# Side-chain swaps in an antibody against a DUF2190 protein

The target is a bacterial DUF2190 domain-containing protein: MTMRTISKSRRAGGPIPPYRIVKPGAVEGQVVLAAAPTDALKGTTGQLGVSSGERVDVDLGGIPEVELGGTVANGDPLTSDASGKAVKAQPVAGANVRIIGFADAAGTNGTVINYIFAPGVMQG

The starting antibody Fv, with its heavy chain (HC) and light chain (LC) each numbered sequentially: VH: EVQLVQSGAEVKKPGESLKISCKGSGYTFSKSDLGWVRQMPGKGLEWMGDIEVDFDFTYYSEKFKVQVTISADKSISTAYLQWSSLKASDTAMYYCARHYLGPSSGLAYWGQGTLVTVSS VL: DIVMTQTPLSLSVTPGQPASISCRSSQSLFQYIPNIYLHWYLQKPGQSPQLLIYEASNLFEGVPDRFSGSGSGTDFTLKISRVEAEDVGVYYCMQGGQFPPTFGQGTKVEIK

Predicted structure:
Amino acid sequence: MTMRTISKSRRAGGPIPPYRIVKPGAVEGQVVLAAAPTDALKGTTGQLGVSSGERVDVDLGGIPEVELGGTVANGDPLTSDASGKAVKAQPVAGANVRIIGFADAAGTNGTVINYIFAPGVMQG
Amino acid sequence: EVQLVQSGAEVKKPGESLKISCKGSGYTFSKSDLGWVRQMPGKGLEWMGDIEVDFDFTYYSEKFKVQVTISADKSISTAYLQWSSLKASDTAMYYCARHYLGPSSGLAYWGQGTLVTVSS
Amino acid sequence: DIVMTQTPLSLSVTPGQPASISCRSSQSLFQYIPNIYLHWYLQKPGQSPQLLIYEASNLFEGVPDRFSGSGSGTDFTLKISRVEAEDVGVYYCMQGGQFPPTFGQGTKVEIK
């Protein structure tokens, strides 16, 4: 897979496993593991996990990678589960969900896939 | 074949430290998510925290995050729950359990429990 | 935190009769994603809990098919089509979809 992504270094406000969605931490310039579909989804981490306080590269564009927390089809909109893993966004009518982008492959829980980085809000 | 075997019952005094264990077998321990659940005498189940063993990443209930430490040793397929200073209110049954898939999935396999009694 | 409320808290059933246990969440468990991380457990007297139903409606391996789960939104139900003596114990629902995971308070099922 030819990877095209934009990365920036951030401080981890807690431990962050590889290939996970992150959100802003409590302190400016800090990121922490995302925990909900309504979190401000900022980007994804690469293949190396980090401990609290370490610097972590956060992928903020292009076609990065993310670990799945459930079954997705190619093209599905992606949001975060409680562990910062990507799951299909499927808001009920009128609900707003945060997305990190769109799957660039199909996959199941525990697999790492490429996705098209396109953060936003999706309404059901 | 999945088995979780916990360390034996403990009788302790307030202020003492304690580390109880949960040894997994019959699956790839390092690729699993384990949780700890408290059951106070006569009460229901309370989730305490999880560990993603492969990445040594821990999740804690707000209630328990300053009271206990969850850890694992992959080399001996063992997870731990640890107190630095026990209180009488820590008297309870403590279960380890393995998630079926990831941390949002159900707790499919349970240890036999470790009864911890803290009294002066 | 999502509060899981079970009703009834206690249930006395004649052997062979059906039983139904309700679990209500304080927030919808599938408002944003299709996954329903609602699980049911049985703790028999003197034993560890055991998983019965995962993700609202899936029967865990080895569990008799007289158990079934259903639900939508905030309301979830565990049904036992014909209660047997071995079904005695405390039943718990648990949600795992929104941090932190939370259990219901339990429903004690007895045979009368």
């Amino acid at each position: 897979m030819t990877m095209r992504t934009i990365s920036k270094s951030r401080r981890a406000g807690g431990p962050i496993p590889p290939y996970r969605i992150v959100k802003p931490g409590a302190v400016e310039g800090q990121v922490v593991l995302a925990a909900a579909p309504t979190d401000a989804l900022k980007g994804t981490t690469g293949q190396l996990g980090v401990s609290s306080g370490e610097r972590v590269d956060v992928d903020l564009g292009g076609i990065p990678e993310v670990e799945l927390g459930g079954t997705v089809a190619n093209g599905d909109p992606l949001t975060s589960d409680a562990s910062g893993k990507a799951v299909k966004a499927q808001p009920v009518a009128g609900a707003n969900v945060r997305i990190i982008g769109f799957a660039d492959a199909a996959g199941t829980n525990g697999t790492v896939i490429n996705y098209i980085f396109a953060p936003g809000v999706m309404q059901g | 074949e999945v088995q979780l075997v916990q360390s034996g019952a403990e009788v302790k005094k307030p202020g003492e430290s304690l580390k109880i264990s949960c040894k997994g077998s019959g699956y790839t321990f390092s690729k699993s998510d384990l949780g700890w659940v408290r059951q106070m005498p006569g009460k229901g189940l309370e989730w305490m925290g999880d560990i993603e063993v492969d990445f040594d990443f821990t999740y804690y209930s707000e209630k328990f995050k300053v009271q206990v430490t969850i850890s694992a040793d992959k080399s001996i397929s063992t997870a731990y729950l640890q107190w630095s200073s026990l209180k009488a209110s820590d008297t309870a049954m403590y279960y380890c359990a393995r998630h079926y898939l990831g941390p949002s999935s159900g707790l499919a396999y349970w240890g036999q429990g470790t009864l911890v009694t803290v009294s002066s | 935190d999502i509060v899981m409320t079970q009703t009834p808290l206690s249930l006395s059933v004649t052997p062979g009769q059906p039983a139904s246990i309700s679990c209500r969440s304080s927030q919808s468990l599938f408002q944003y994603i299709p996954n329903i991380y609602l699980h049911w457990y049985l703790q028999k007297p003197g034993q560890s809990p055991q998983l019965l139903i995962y993700e609202a409606s899936n029967l865990f391996e080895g569990v008799p098919d007289r158990f079934s789960g259903s639900g939508s939104g905030t309301d979830f139900t565990l049904k036992i089509s014909r209660v047997e003596a071995e079904d005695v114990g405390v039943y718990y629902c648990m949600q795992g979809g929104q941090f932190p995971p939370t259990f219901g308070q339990g429903t004690k099922v007895e045979i009368k």

All structures and binding effects here are computed rather than measured, so they may be mistaken.

## 1. LC Q31F

LC Q31, in CDR-L1, rests against target A95 and forms a backbone-to-backbone hydrogen bond with target V92. What happens with the aromatic swap Q31F?

Predicted affinity falls sharply against the parent sequence, meaning the best design so far. The variant has no reliable modelled pose. Phenylalanine could make the same backbone bond, so its bulk may be the problem.

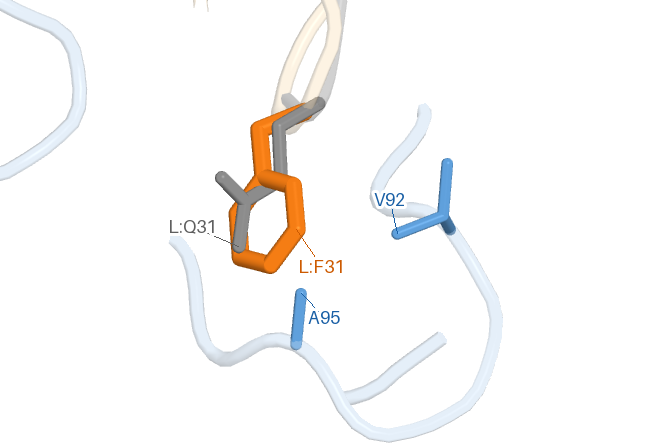
LC Q31F beside target V92 and A95, with the old side chain gray, the new one orange and target residues blue. In every panel, a dashed line is a polar contact in that particular model; the text follows the consensus of the predictions, so the two can differ.

## 2. HC F57W

HC F57, in CDR-H2, lies against target P15, I16, P17 and L33. Does the larger ring of F57W suit this nonpolar patch?

The variant is expected to be a much weaker binder. Tryptophan keeps target P15, I16 and P17 but trades L33 for G49, V50 and S51, while LC Q31 loses target A95. The extra bulk may nudge the antibody out of position.

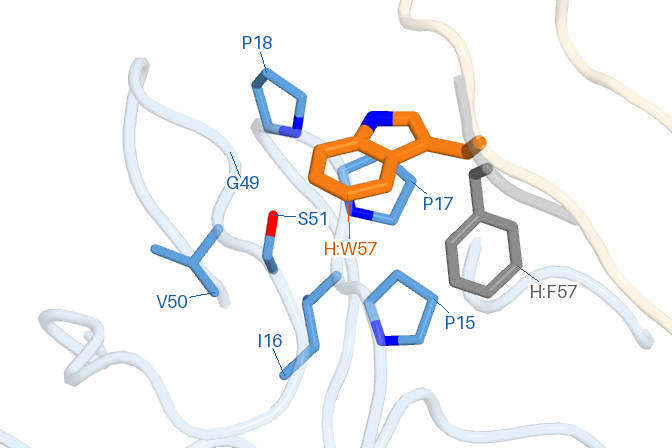
HC F57W with target P15 to P18 and G49 to S51.

## 3. LC Q31P

LC Q31 still touches target A95 and pairs with the backbone of target V92. How does a rigid residue, Q31P, fare here?

Predicted binding is greatly reduced, and the complex cannot be modelled with confidence. Proline restricts the backbone and lacks an amide hydrogen, so it may, like phenylalanine, disturb the loop shape that the pairing needs.

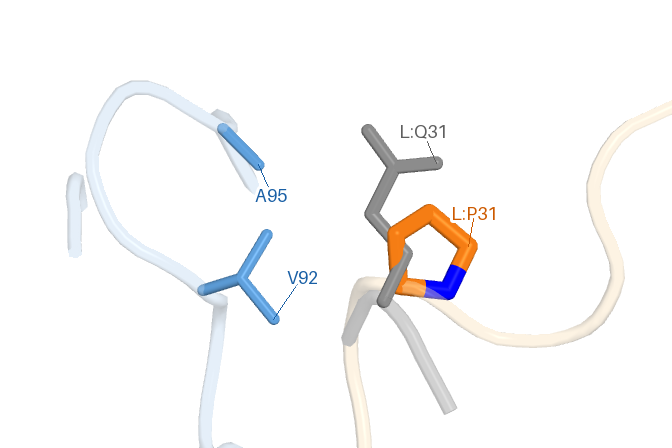
LC Q31P near target V92 and A95.

## 4. LC Y32K

LC Y32, in CDR-L1, nestles among target P37, T38, A95, N96 and V97, and its backbone bonds to that of target Q90. What does a long, charged side chain, Y32K, do?

Predicted affinity falls steeply. No dependable pose emerges, but a flexible lysine probably cannot fill the space of a broad ring.

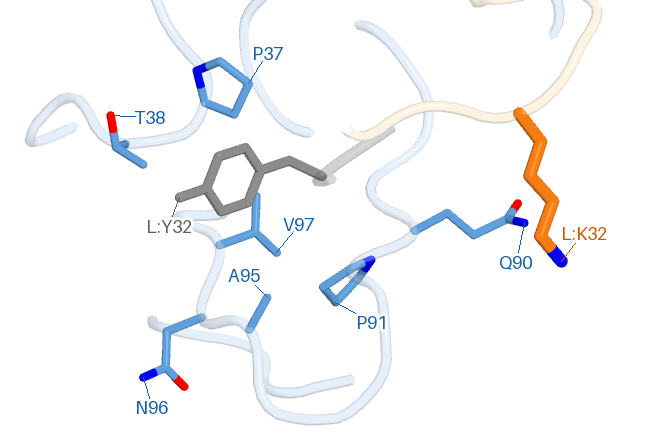
LC Y32K laid onto the parent's pose, with target P37, T38, Q90 and A95 to V97.

## 5. LC Y32N

LC Y32N puts a small, neutral amide where the same tyrosine meets target P37, T38 and A95 to V97. How does that compare with the parent sequence?

A far weaker binder is expected, again with an uncertain pose. Since asparagine is uncharged, the missing ring is the likelier common cause.

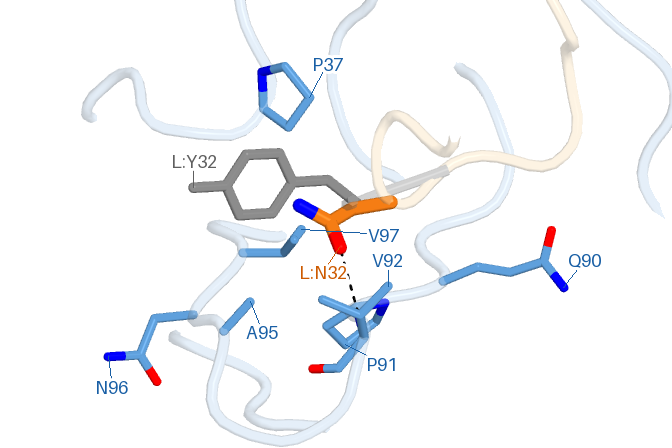
LC Y32N among target P37, Q90 to V92 and A95 to V97.

## 6. HC D54K

HC D54, in CDR-H2, has no consistent contact with the target. Does reversing its charge with D54K matter?

Predicted affinity rises, and D54K joins the parent sequence. Lysine has no consistent partner in this model either, so contacts do not explain the gain. Removing a negative charge in the neighborhood of target E67 may help at a distance.

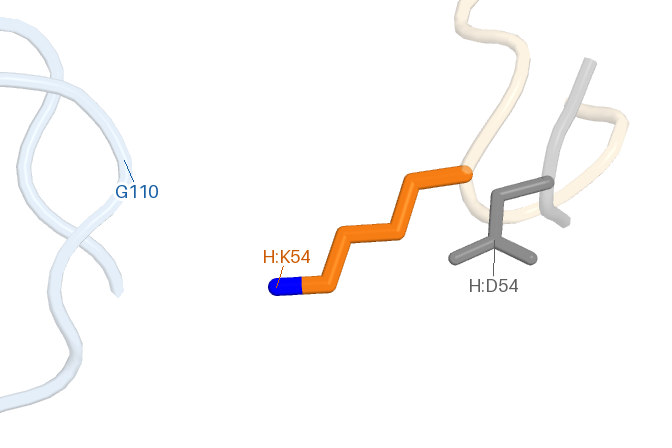
HC D54K with target G110.

## 7. LC I33K

LC I33, in CDR-L1, leans on target V87. What follows when I33K brings a charge to this spot?

Predicted binding is much reduced, leaving no trustworthy pose to inspect. Valine offers nothing to compensate a charged group for leaving water, which may account for the loss.

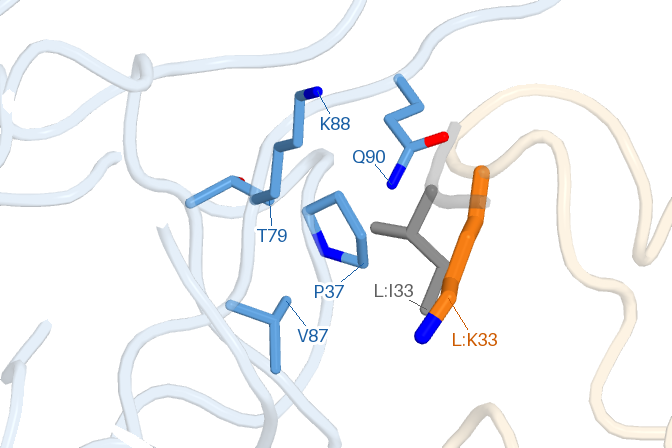
LC I33K among target P37, T79, V87, K88 and Q90.

## 8. LC I33P

LC I33P replaces the isoleucine touching target V87 with another nonpolar residue. How does the interface respond?

This variant is expected to bind far more weakly, and its placement is unresolved. Nonpolar character alone seems insufficient: proline has less reach and may bend the loop.

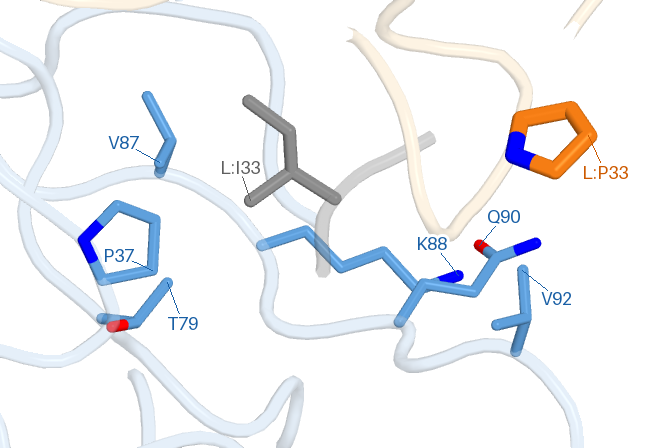
LC I33P laid onto the parent's pose, with target P37, T79, V87, K88, Q90 and V92.

## 9. HC G102A

HC G102, in CDR-H3, only grazes target N109. What is the effect of adding a methyl group with G102A?

Predicted affinity falls, so glycine stays. Alanine does settle against target N109, and HC L101 gains a backbone hydrogen bond to that residue. These added contacts do not explain the result; perhaps the loop needs glycine's flexibility.

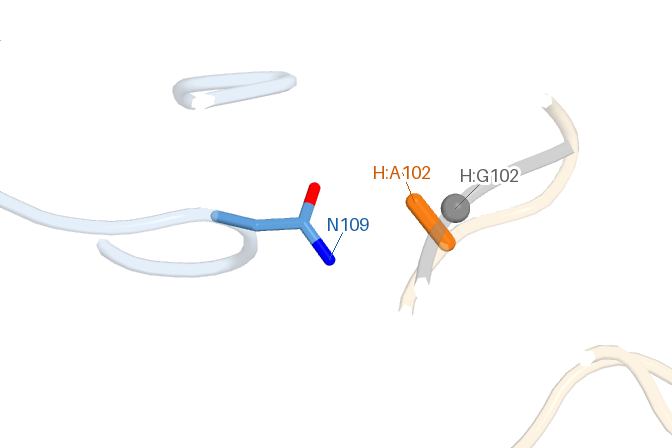
HC G102A next to target N109.

## 10. HC F55W and HC P103L

HC F55, in CDR-H2, covers target P17 and P18, while HC P103, in CDR-H3, brushes target S83 and K85. What do F55W and P103L do together?

Predicted binding is improved, and both swaps are carried forward. Tryptophan keeps the two prolines, adds target Y19 and hydrogen-bonds to target E67, while leucine just skims target S83. Tryptophan's broader ring and NH donor offer a plausible explanation, but neither swap is tested alone.

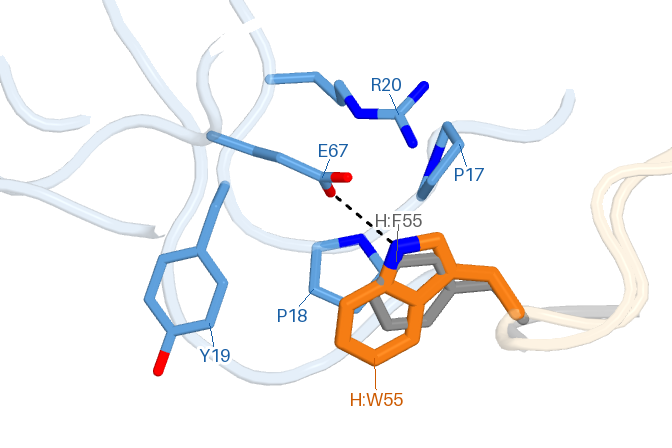
HC F55W with target P17 to R20 and E67.

## 11. LC Y32D

In the new parent sequence, LC Y32 still sits among target P37, T38 and A95 to V97. How does an acid, Y32D, behave there?

There is a large fall in predicted affinity. Aspartate finds no stable contact and the antibody shifts: LC Q31 loses its bond to target V92, and LC P34 leaves target K88 and Q90. New HC contacts, including a salt bridge from K54 to target E67, do not compensate. The tyrosine ring appears to anchor CDR-L1.

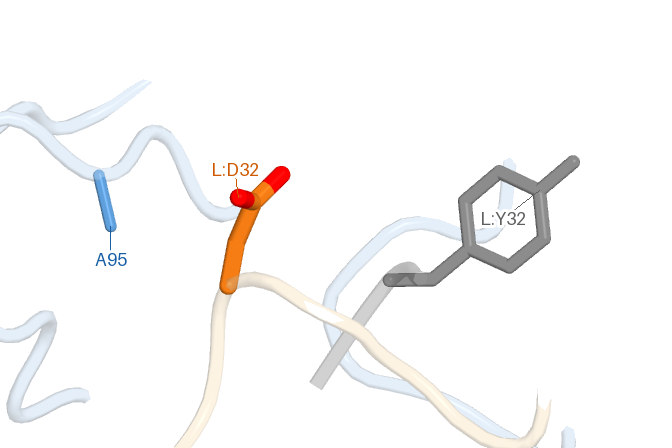
LC Y32D near target A95, with the parent laid onto the variant's pose.

## 12. HC G102M and LC I33L

HC G102 lightly touches target N109, and LC I33 now makes only glancing contact with target P37, T79, V87, K88 and Q90. What comes of combining HC G102M with LC I33L?

The pair is expected to make a much weaker binder. Methionine grazes target G69, D81 and N109, and leucine presses on target P37, T79 and Q90. The pose moves, breaking the CDR-L1 backbone bonds to target V92 and Q90. Either losing glycine or changing isoleucine's branching could be responsible.

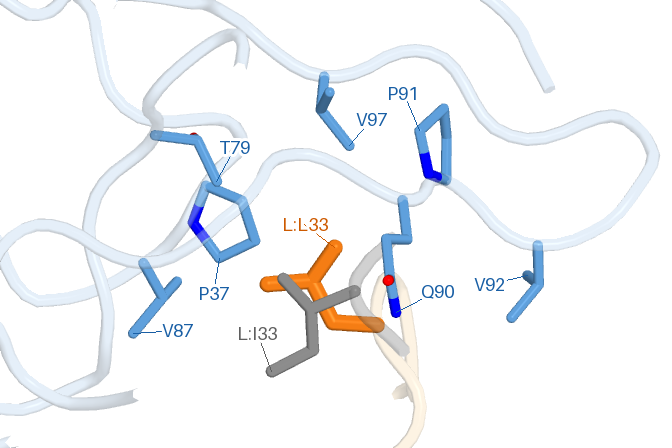
LC I33L among target P37, T79, V87, Q90 to V92 and V97.

## 13. HC E52L

HC E52, in CDR-H2, forms a salt bridge with target R20. What if E52L makes this position nonpolar?

Predicted affinity falls a long way. Leucine meets target P17, and HC L101 gains contact with target N109, but the salt bridge is gone. The added packing probably cannot replace a charged partner for arginine.

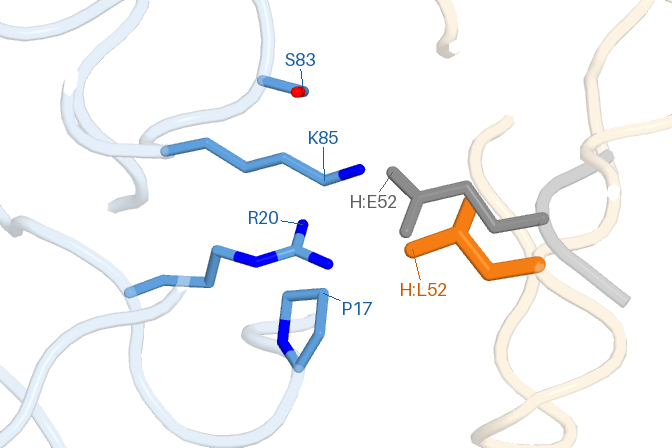
HC E52L with target P17, R20, S83 and K85.

## 14. HC S104M

HC S104, in CDR-H3, makes no lasting contact with the target. Does the longer side chain of S104M change anything?

A stronger binder is expected, and this variant becomes the parent sequence. Methionine reaches target A82, and LC F99 now rests on that alanine too. Together they likely shield a small nonpolar patch from water.

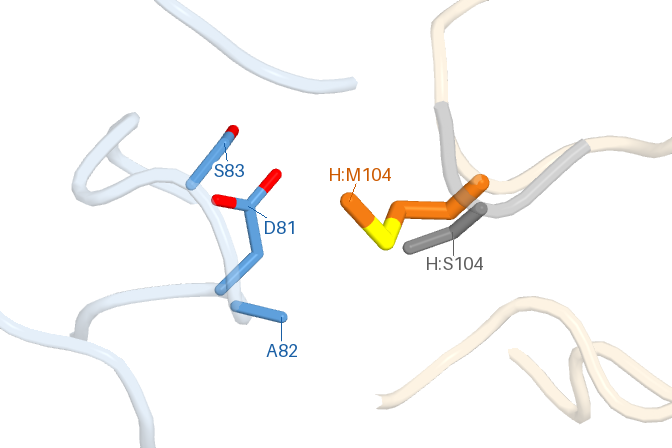
HC S104M beside target D81, A82 and S83.

## 15. HC W55L

HC W55 lies over target P18 and Y19 and hydrogen-bonds to target E67. How does a smaller hydrophobic residue, W55L, perform?

Predicted binding is severely reduced. Leucine retains only target P18. Nearby, HC K54 loses a hydrogen bond to the backbone of target G110, and HC E52 loses a salt bridge with target K85, though it also escapes the like charge of target E67. Tryptophan may help position its neighbors as well as supply its own contacts.

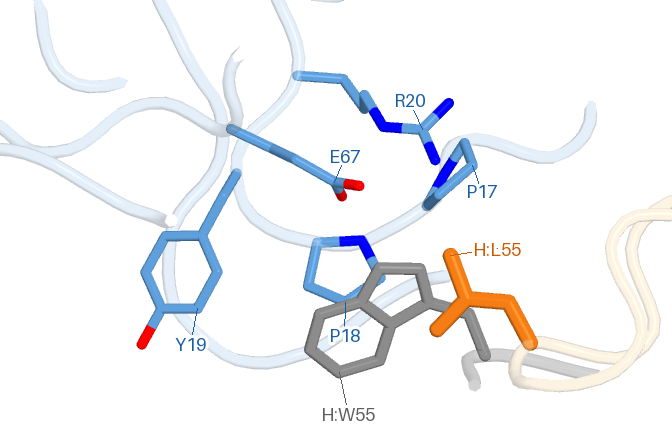
HC W55L with target P17 to R20 and E67.

## 16. HC K54N and LC G97R

In the parent sequence, HC K54 hydrogen-bonds to the backbone of target G110, and LC G97, in CDR-L3, just reaches target A82. What results from HC K54N together with LC G97R?

Predicted affinity falls, and neither swap is kept. Asparagine loses the bond, while arginine makes only the same faint contact as glycine. The lost lysine is a possible cause, but the arginine's bulk or charge could also contribute.

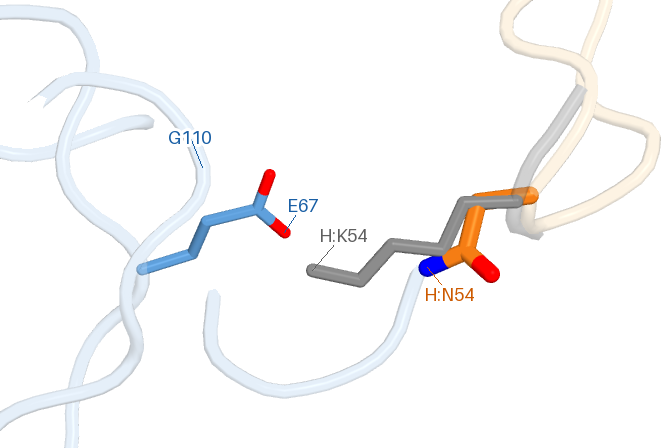
HC K54N with target E67 and G110.

## What this target wants from a binder

The best design is variant 14, which carries HC D54K, F55W, P103L and S104M and is expected to be a far stronger binder than the start.

Its sequence is: VH: EVQLVQSGAEVKKPGESLKISCKGSGYTFSKSDLGWVRQMPGKGLEWMGDIEVKWDFTYYSEKFKVQVTISADKSISTAYLQWSSLKASDTAMYYCARHYLGLMSGLAYWGQGTLVTVSS VL: DIVMTQTPLSLSVTPGQPASISCRSSQSLFQYIPNIYLHWYLQKPGQSPQLLIYEASNLFEGVPDRFSGSGSGTDFTLKISRVEAEDVGVYYCMQGGQFPPTFGQGTKVEIK

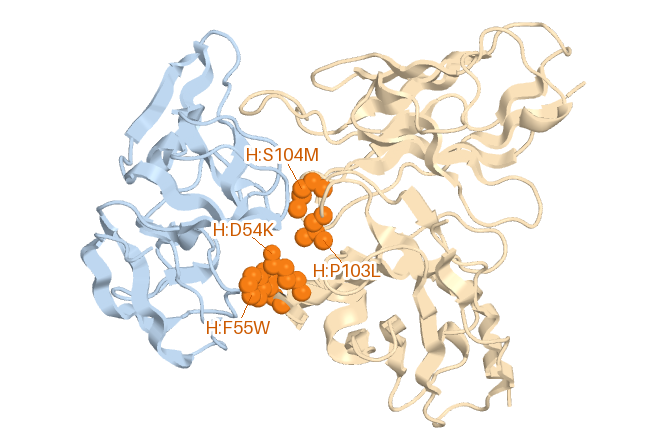
The final complex, with the target pale blue, the binder pale orange and side chains that differ from the start as orange spheres.

In CDR-L1, the predictions favor keeping LC Q31, the aromatic Y32 and the branched, nonpolar I33. This loop pairs with the target backbone at V92 and Q90, and its side chains seem to hold that pairing in place. Every variant that alters it has much lower predicted affinity.

In CDR-H2, they favor an acid at HC 52 facing target R20 and K85, and lysine over aspartate at HC 54. Tryptophan is preferred to leucine at HC 55, against target P18, Y19 and E67, whereas phenylalanine is preferred to tryptophan at HC 57, against target P15 to P17.

In CDR-H3, they favor glycine at HC 102 and methionine at HC 104, reaching target A82. The separate value of HC L103 is unknown.

The predictions argue against proline or charge at the tested CDR-L1 positions, against removing the partner of target R20, and against extra bulk at LC 31, HC 57 or HC 102, even where a larger side chain adds contacts.